# Side-chain replacements in a minibinder against a Parabacteroides lipocalin-like protein

The target was a lipocalin-like domain-containing protein from Parabacteroides.

Target sequence: MKTNMGKVFTTLLCMMMCLSLYAQGFTPDMVVGLWNFSAPNAPYGYQEGTCQIKKTGENLSAVFTISGTEMTVKEIKKESNTYKCNFYVDGTYVSLIFKQEDKKQLVGKANAEGMVIPITFTKIIKAVQAR

Starting binder sequence: DDFREYLRFLERSENPDYKSQYRFYRRLLRRLERLEAAERRAGGERRRRIRRERRRIERRLYIMQRIMRREYRRRRRAA

In silico complex, binder last:
């Protein structure tokens, strides 16, 4: 029944630190990934495309692709459960606000020089391959 | 000419969504005109940057015009 108390204490401390890192580092940011977007009220030629959201360190960024042209969003700010960013689309300044509706859907609004454009994102899901 | 007919339809429509399509097209066209004028005045690296933006806007207008022609033809067939 005798155990090395220093060894047990050290092991428990390491496990608690790992759980803390897991809680902070393993909570997925569910907005990261590749999304199809739909904006039926957007101008012709801008009503659909893709959006790749990435996280690098603490920074969220995105690349929108519309008809083969990429538009880069350098920073997406998260405030509570709302995501906000600003970027240019062909010289037009766009403000985008969105939130996660569920695991596979984001919903939001783009403001382009006073036009308020509803936008919906649907996650592009690739089959998870078994080994 | 199908494009010009559809532009007239958009301009005259009471539907706010069609009005917004017309206004955005006109705005993008005015941006192209400003870029063309700026390109003529610029030189060197500034001119090259303006030319790249102008070509991007031209491509967008081309895509919009193709869609507008398609939409006009659909409307005529449905009528």
């Amino acid at each position: 029944m005798k155990t090395n108390m220093g060894k047990v204490f050290t092991t428990l401390l390491c496990m608690m630190m790992c759980l803390s890192l897991y809680a902070q580092g393993f909570t997925p940011d569910m907005v990261v990934g590749l999304w199809n977007f739909s904006a039926p009220n957007a101008p012709y030629g801008y009503q659909e495309g893709t959006c790749q959201i990435k996280k690098t360190g603490e920074n969220l960024s995105a690349v929108f692709t519309i008809s083969g042209t990429e538009m880069t969003v350098k920073e997406i700010k998260k405030e509570s459960n709302t995501y906000k960013c600003n970027f240019y689309v062909d010289g037009t300044y766009v403000s985008l606000i969105f939130k996660q509706e569920d695991k596979k859907q984001l919903v939001g609004k783009a403001n382009a020089e006073g036009m308020v454009i509803p936008i919906t994102f649907t996650k592009i899901i690739k089959a998870v391959q078994a080994r | 000419d199908d494009f010009r007919e559809y532009l007239r339809f958009l301009e005259r429509s009471e539907n706010p969504d069609y009005k917004s399509q017309y206004r955005f097209y006109r705005r993008l066209l005015r941006r192209l005109e400003r870029l063309e004028a700026a390109e003529r005045r610029a030189g060197g690296e500034r001119r090259r940057r303006i030319r790249r933006e102008r070509r991007r806007i031209e491509r967008r207008l081309y895509i919009m015009q193709r869609i507008m022609r398609r939409e006009y033809r659909r409307r005529r067939r449905a009528a």

All structures and effects on binding were computed rather than measured.

## Q21K and R60I

Together, Q21K in helix 2 and R60I in helix 3 gave a large predicted loss. Binder Gln21 had hydrogen-bonded to the backbone of target Ala42 and Tyr44, while binder Arg60 had formed a salt bridge with target Asp90 and a hydrogen bond to the Ile66 backbone. Isoleucine can make neither bond, but the variant could not be placed reliably, and neither replacement could be singled out. The starting design remained the incumbent.

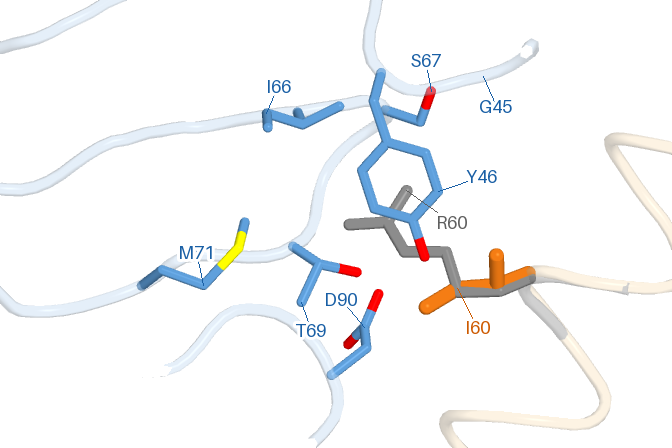
R60I overlaid on the incumbent's pose, with the old side chain gray, the new one orange and target residues, including Tyr46, Ile66 and Asp90, blue. The close-ups each come from a single predicted structure, whose polar contacts are dashed; a bond that most other predictions lack is treated as absent in the text.

## F24Q and M64F

The variant carrying F24Q in helix 2 and M64F in helix 3 was predicted to bind much worse. Binder Phe24 had rested against target Pro43 and Tyr46, whereas Met64 had only grazed target Tyr44. No dependable complex emerged. Lost aromatic packing at position 24 or excess bulk at 64 could have been responsible.

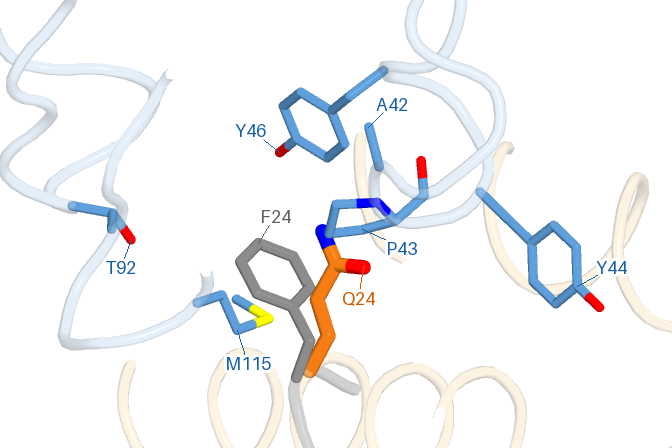
F24Q overlaid on the incumbent's pose, near target Pro43, Tyr46 and Met115.

## Q21N

Q21N alone made the modelled interaction far weaker and left the binder's placement uncertain. Asparagine keeps the amide of glutamine but is one methylene shorter, so it may have fallen short of the target backbone at Ala42 and Tyr44.

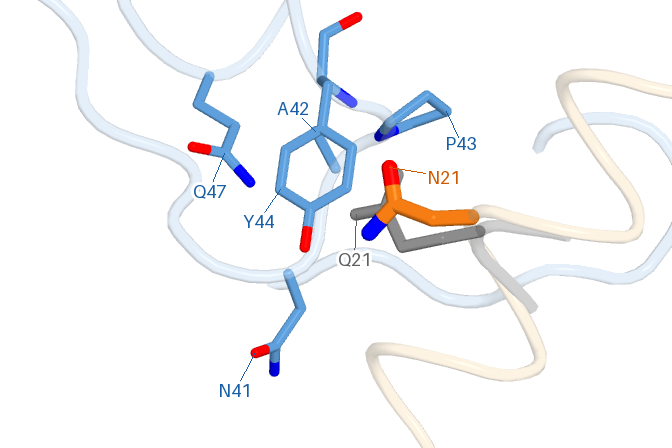
Q21N overlaid on the incumbent's pose, beside target Ala42, Pro43 and Tyr44.

## M64I

M64I produced a predicted gain, and this variant became the incumbent. Isoleucine packed against target Tyr44, which methionine had scarcely reached, and binder Arg60 added a hydrogen bond to the backbone of target Gly45. The branched, less flexible side chain may have seated helix 3 better against this loop.

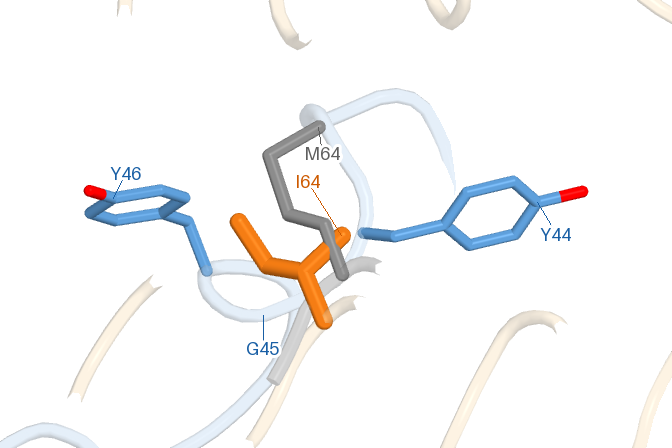
M64I with target Tyr44, Gly45 and Tyr46.

## Y6A

Y6A, in helix 1, was expected to reduce affinity sharply. Binder Tyr6 had both packed against and hydrogen-bonded to target Tyr44, whereas alanine kept no lasting contact. A methyl group was probably too small to span the gap.

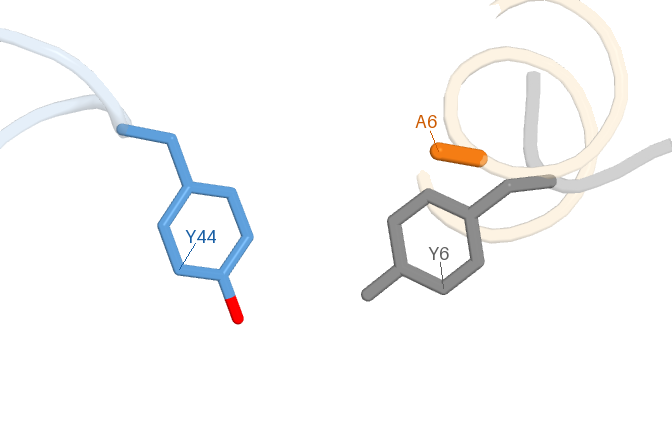
Y6A beside target Tyr44.

## I67G

A large predicted loss followed I67G in helix 3. Binder Ile67 had lain against target Tyr44, and the variant had no well-defined binding position. Glycine removes the hydrophobic side chain and tends to destabilize helices, either of which could have mattered.

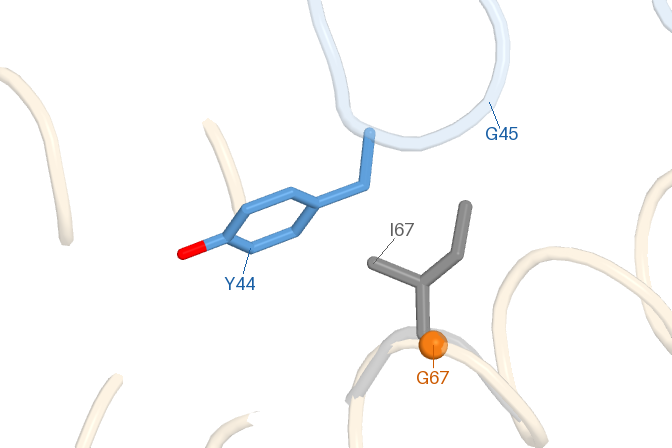
I67G overlaid on the incumbent's pose, near target Tyr44 and Gly45.

## E71T

With E71T in helix 3, the binder was predicted to bind far worse. Despite its charge, binder Glu71 had contributed by packing against target Tyr44. Threonine is shorter and less suited to a helix, a plausible explanation that the variant's uncertain placement left unconfirmed.

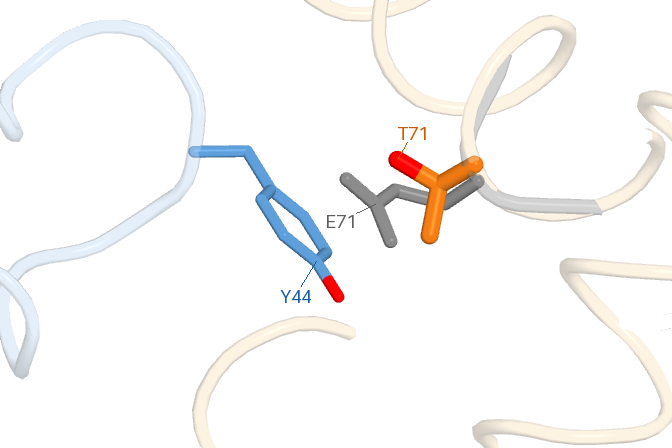
E71T overlaid on the incumbent's pose, next to target Tyr44.

## R27L

R27L, in helix 2, was expected to enhance affinity and was carried forward alongside M64I. Binder Arg27 had formed a salt bridge with target Glu113, and leucine packed against the same residue instead. Exposed salt bridges often contribute little because water competes for both charges, so a nonpolar contact may have served better here.

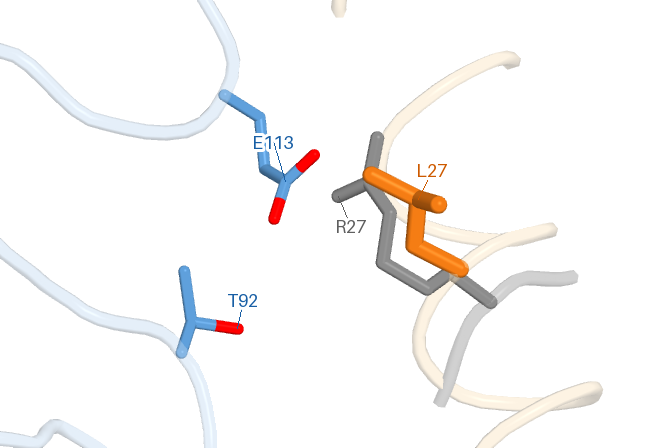
R27L with target Thr92 and Glu113.

## Y6A on the R27L background

Applied to the new incumbent, Y6A again made the modelled interaction much weaker. The packing and hydrogen bond to target Tyr44 disappeared as before, suggesting that binder Leu27 could not compensate for removing the ring.

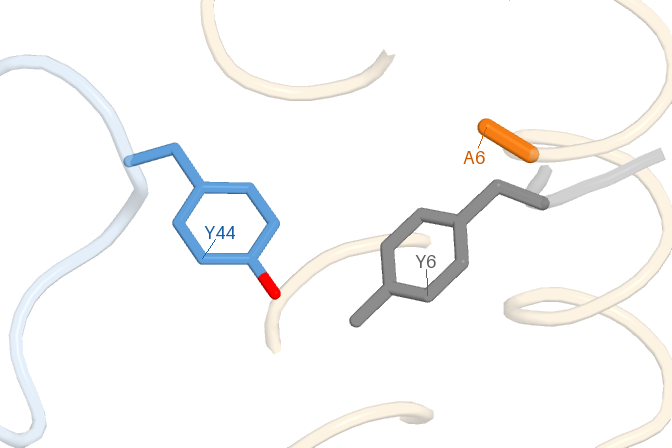
Y6A and the neighbouring target residue Tyr44.

## S20I and I67G

Combining S20I in helix 2 with I67G brought a large predicted loss. Binder Ser20 had touched target Met115, and isoleucine additionally reached Pro43 and Ile117, while binder Arg23 gained packing against Met115. However, binder Gly67 hardly met target Tyr44, and binder Tyr6 and Ile64 lost their contacts with it. The added packing apparently did not offset this, although the replacements were not separated here.

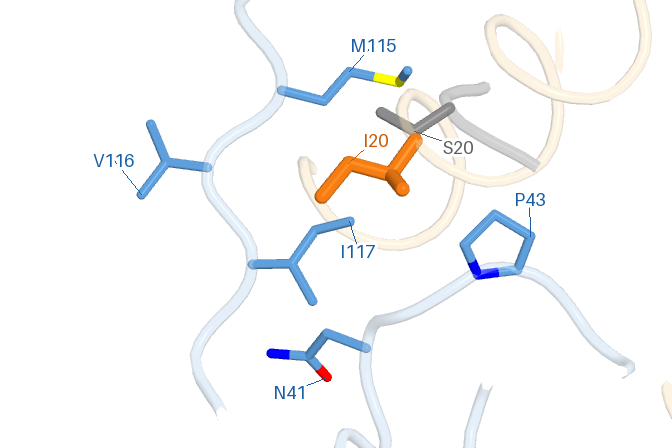
S20I near target Pro43, Met115 and Ile117.

## R23W

The R23W variant, altered in helix 2, was predicted to bind worse. Binder Arg23 had only brushed target Glu113 and Met115. Tryptophan found no persistent contact, and binder Leu27 lost its packing against Glu113, so the bulky ring may have disturbed its surroundings while adding nothing.

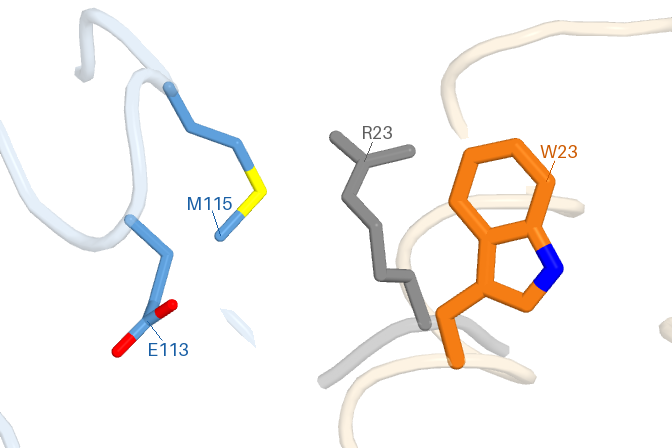
R23W with target Glu113 and Met115.

## R60L and I64L

The modelled interaction became far weaker with R60L and I64L. Binder Arg60 had hydrogen-bonded to target Gly45, Ile66 and Ser67, packed against Tyr46 and Ile66, and paired with Asp90, while binder Ile64 had contacted target Tyr44. Leucine cannot reproduce that polar network, but without a trustworthy complex or separate replacements, the change of shape at 64 could not be excluded as a cause.

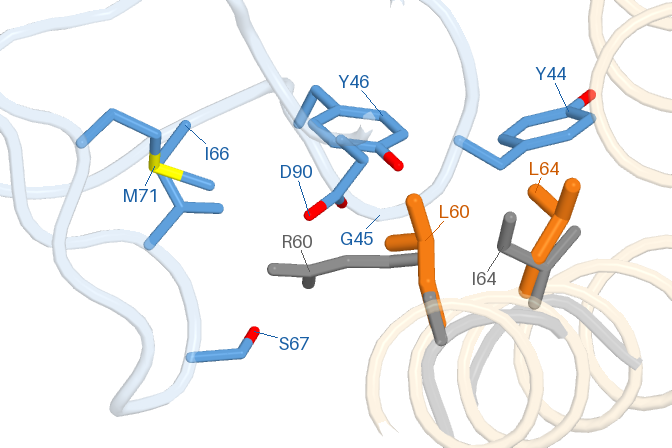
R60L and I64L overlaid on the incumbent's pose, near target Tyr44, Tyr46, Ile66 and Asp90.

## M68V and E71M

M68V and E71M, both in helix 3, yielded a predicted gain and joined M64I and R27L in the incumbent. Binder Met71 packed against target Tyr44 as glutamate had, whereas Val68 kept little of the contact that Met68 had made with that ring. Binder Tyr25 gained packing against target Pro43 and a hydrogen bond to the Tyr44 backbone. Meanwhile, binder Tyr6 lost its hydrogen bond to Tyr44, and Gln21 lost its bonds to the target backbone at Ala42 and Tyr44. An uncharged neighbour may have suited the ring better, but neither replacement could be credited alone.

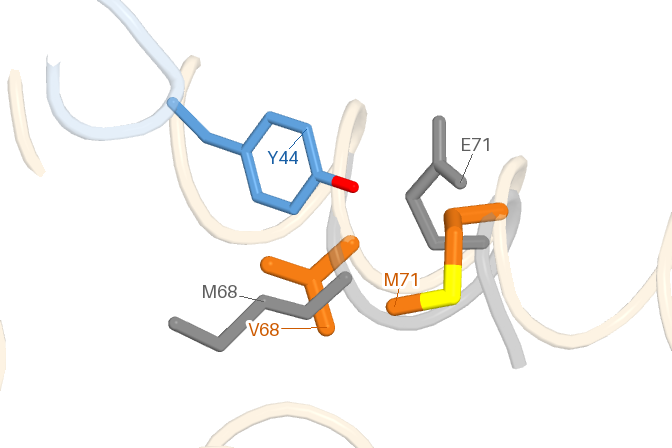
E71M and M68V beside target Tyr44.

## S20I and Q21N

S20I with Q21N was expected to reduce affinity greatly. Binder Ile20 retained contact with target Met115, and Asn21 with target Pro43. Missing was the hydrogen bond that the incumbent's Gln21 now made to the backbone of target Asn41, consistent with a shorter reach, though S20I could also have contributed.

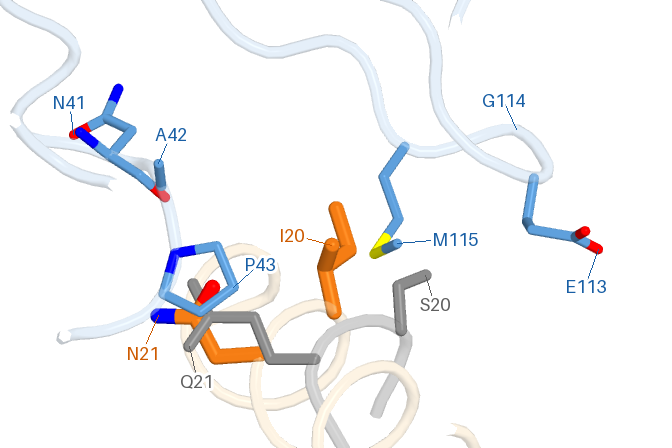
Q21N and S20I near target Asn41, Pro43 and Met115.

## Q21N on the M68V and E71M background

On its own, Q21N again caused a large predicted loss, with no reliable placement of the binder. Although binder Gln21 had switched its backbone partner to target Asn41, its length still appeared to matter.

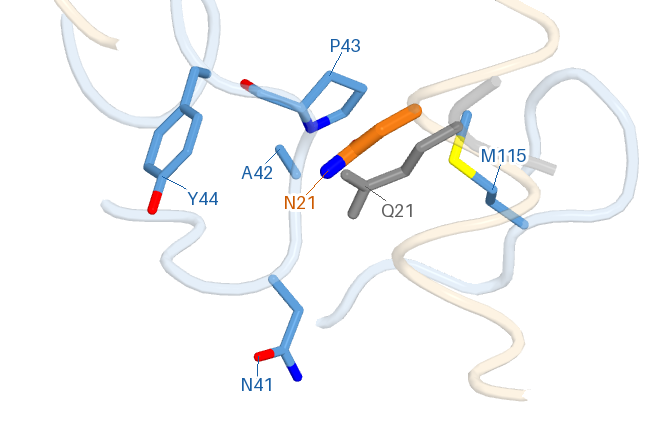
Q21N overlaid on the incumbent's pose, beside target Asn41, Ala42 and Pro43.

## S20I

The variant with S20I alone was predicted to bind much worse. Isoleucine contacted target Met115 just as serine had, but binder Leu27 no longer packed against target Glu113. The larger, branched side chain may have fitted this loop poorly, although the contacts did not fully explain the size of the loss.

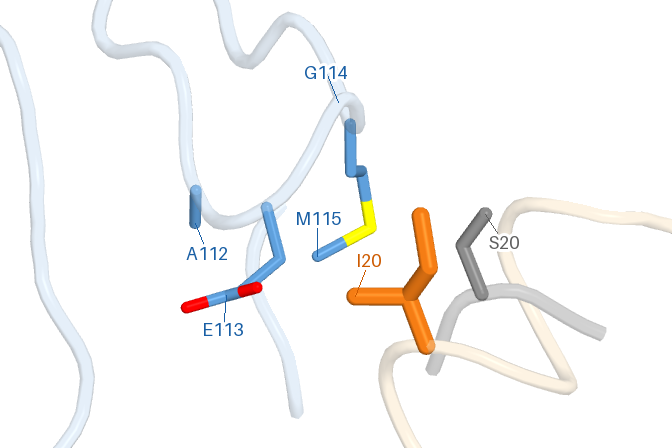
S20I with target Glu113, Gly114 and Met115.

## S20I and R23Q

Pairing S20I with R23Q left the modelled interaction far weaker. Binder Ile20 touched target Glu113, Gly114 and Met115, but Gln23 lacked the hydrogen bond that the incumbent's Arg23 made to the Glu113 backbone. Because S20I alone had already given a large predicted loss, the cost of R23Q remained unknown.

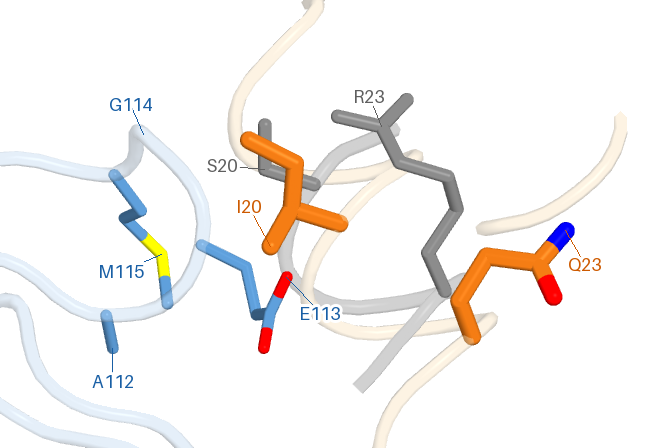
S20I and R23Q near target Glu113, Gly114 and Met115.

## The design carrying R27L, M64I, M68V and E71M

The best design combined these four replacements. It was predicted to bind far better than the starting design, and its interface was modelled with confidence.

Final binder sequence: DDFREYLRFLERSENPDYKSQYRFYRLLLRRLERLEAAERRAGGERRRRIRRERRRIERRLYIIQRIVRRMYRRRRRAA

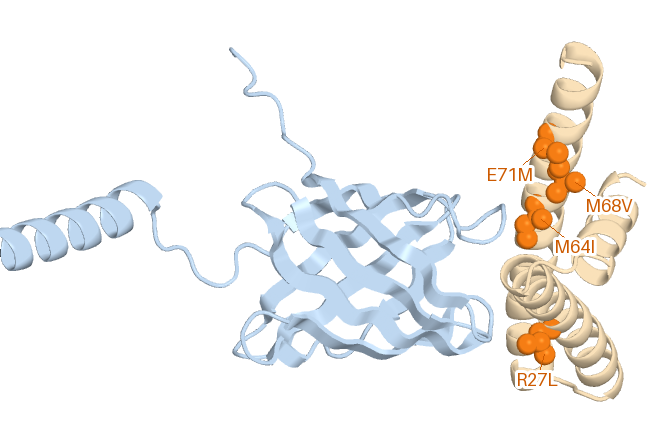
The whole final complex, with the target pale blue, the binder pale orange and side chains that differ from the start as orange spheres.

The predictions favored a binder that surrounded target Tyr44 with aromatic and aliphatic side chains: Tyr6, Ile67 and a long residue at 71, best as methionine together with Val68. Isoleucine was preferred to methionine at binder position 64, although its packing against Tyr44 was not among the final contacts. Binder Phe24 and Tyr25 covered the adjacent target Pro43.

Long polar side chains were favored where the target offered backbone groups. Binder Gln21 reached target Asn41, and binder Arg60, replaced only in pairs, linked target Gly45, Ile66 and Asp90. Facing the target loop from Glu113 to Met115, the preferred binder residues were a small serine at 20, arginine at 23 and leucine at 27.

The predictions argued against shortening binder residues 6, 21, 67 or 71, and against isoleucine at 20 or tryptophan at 23. Touching more of the target, as Ile20 sometimes did, was not enough to improve predicted binding.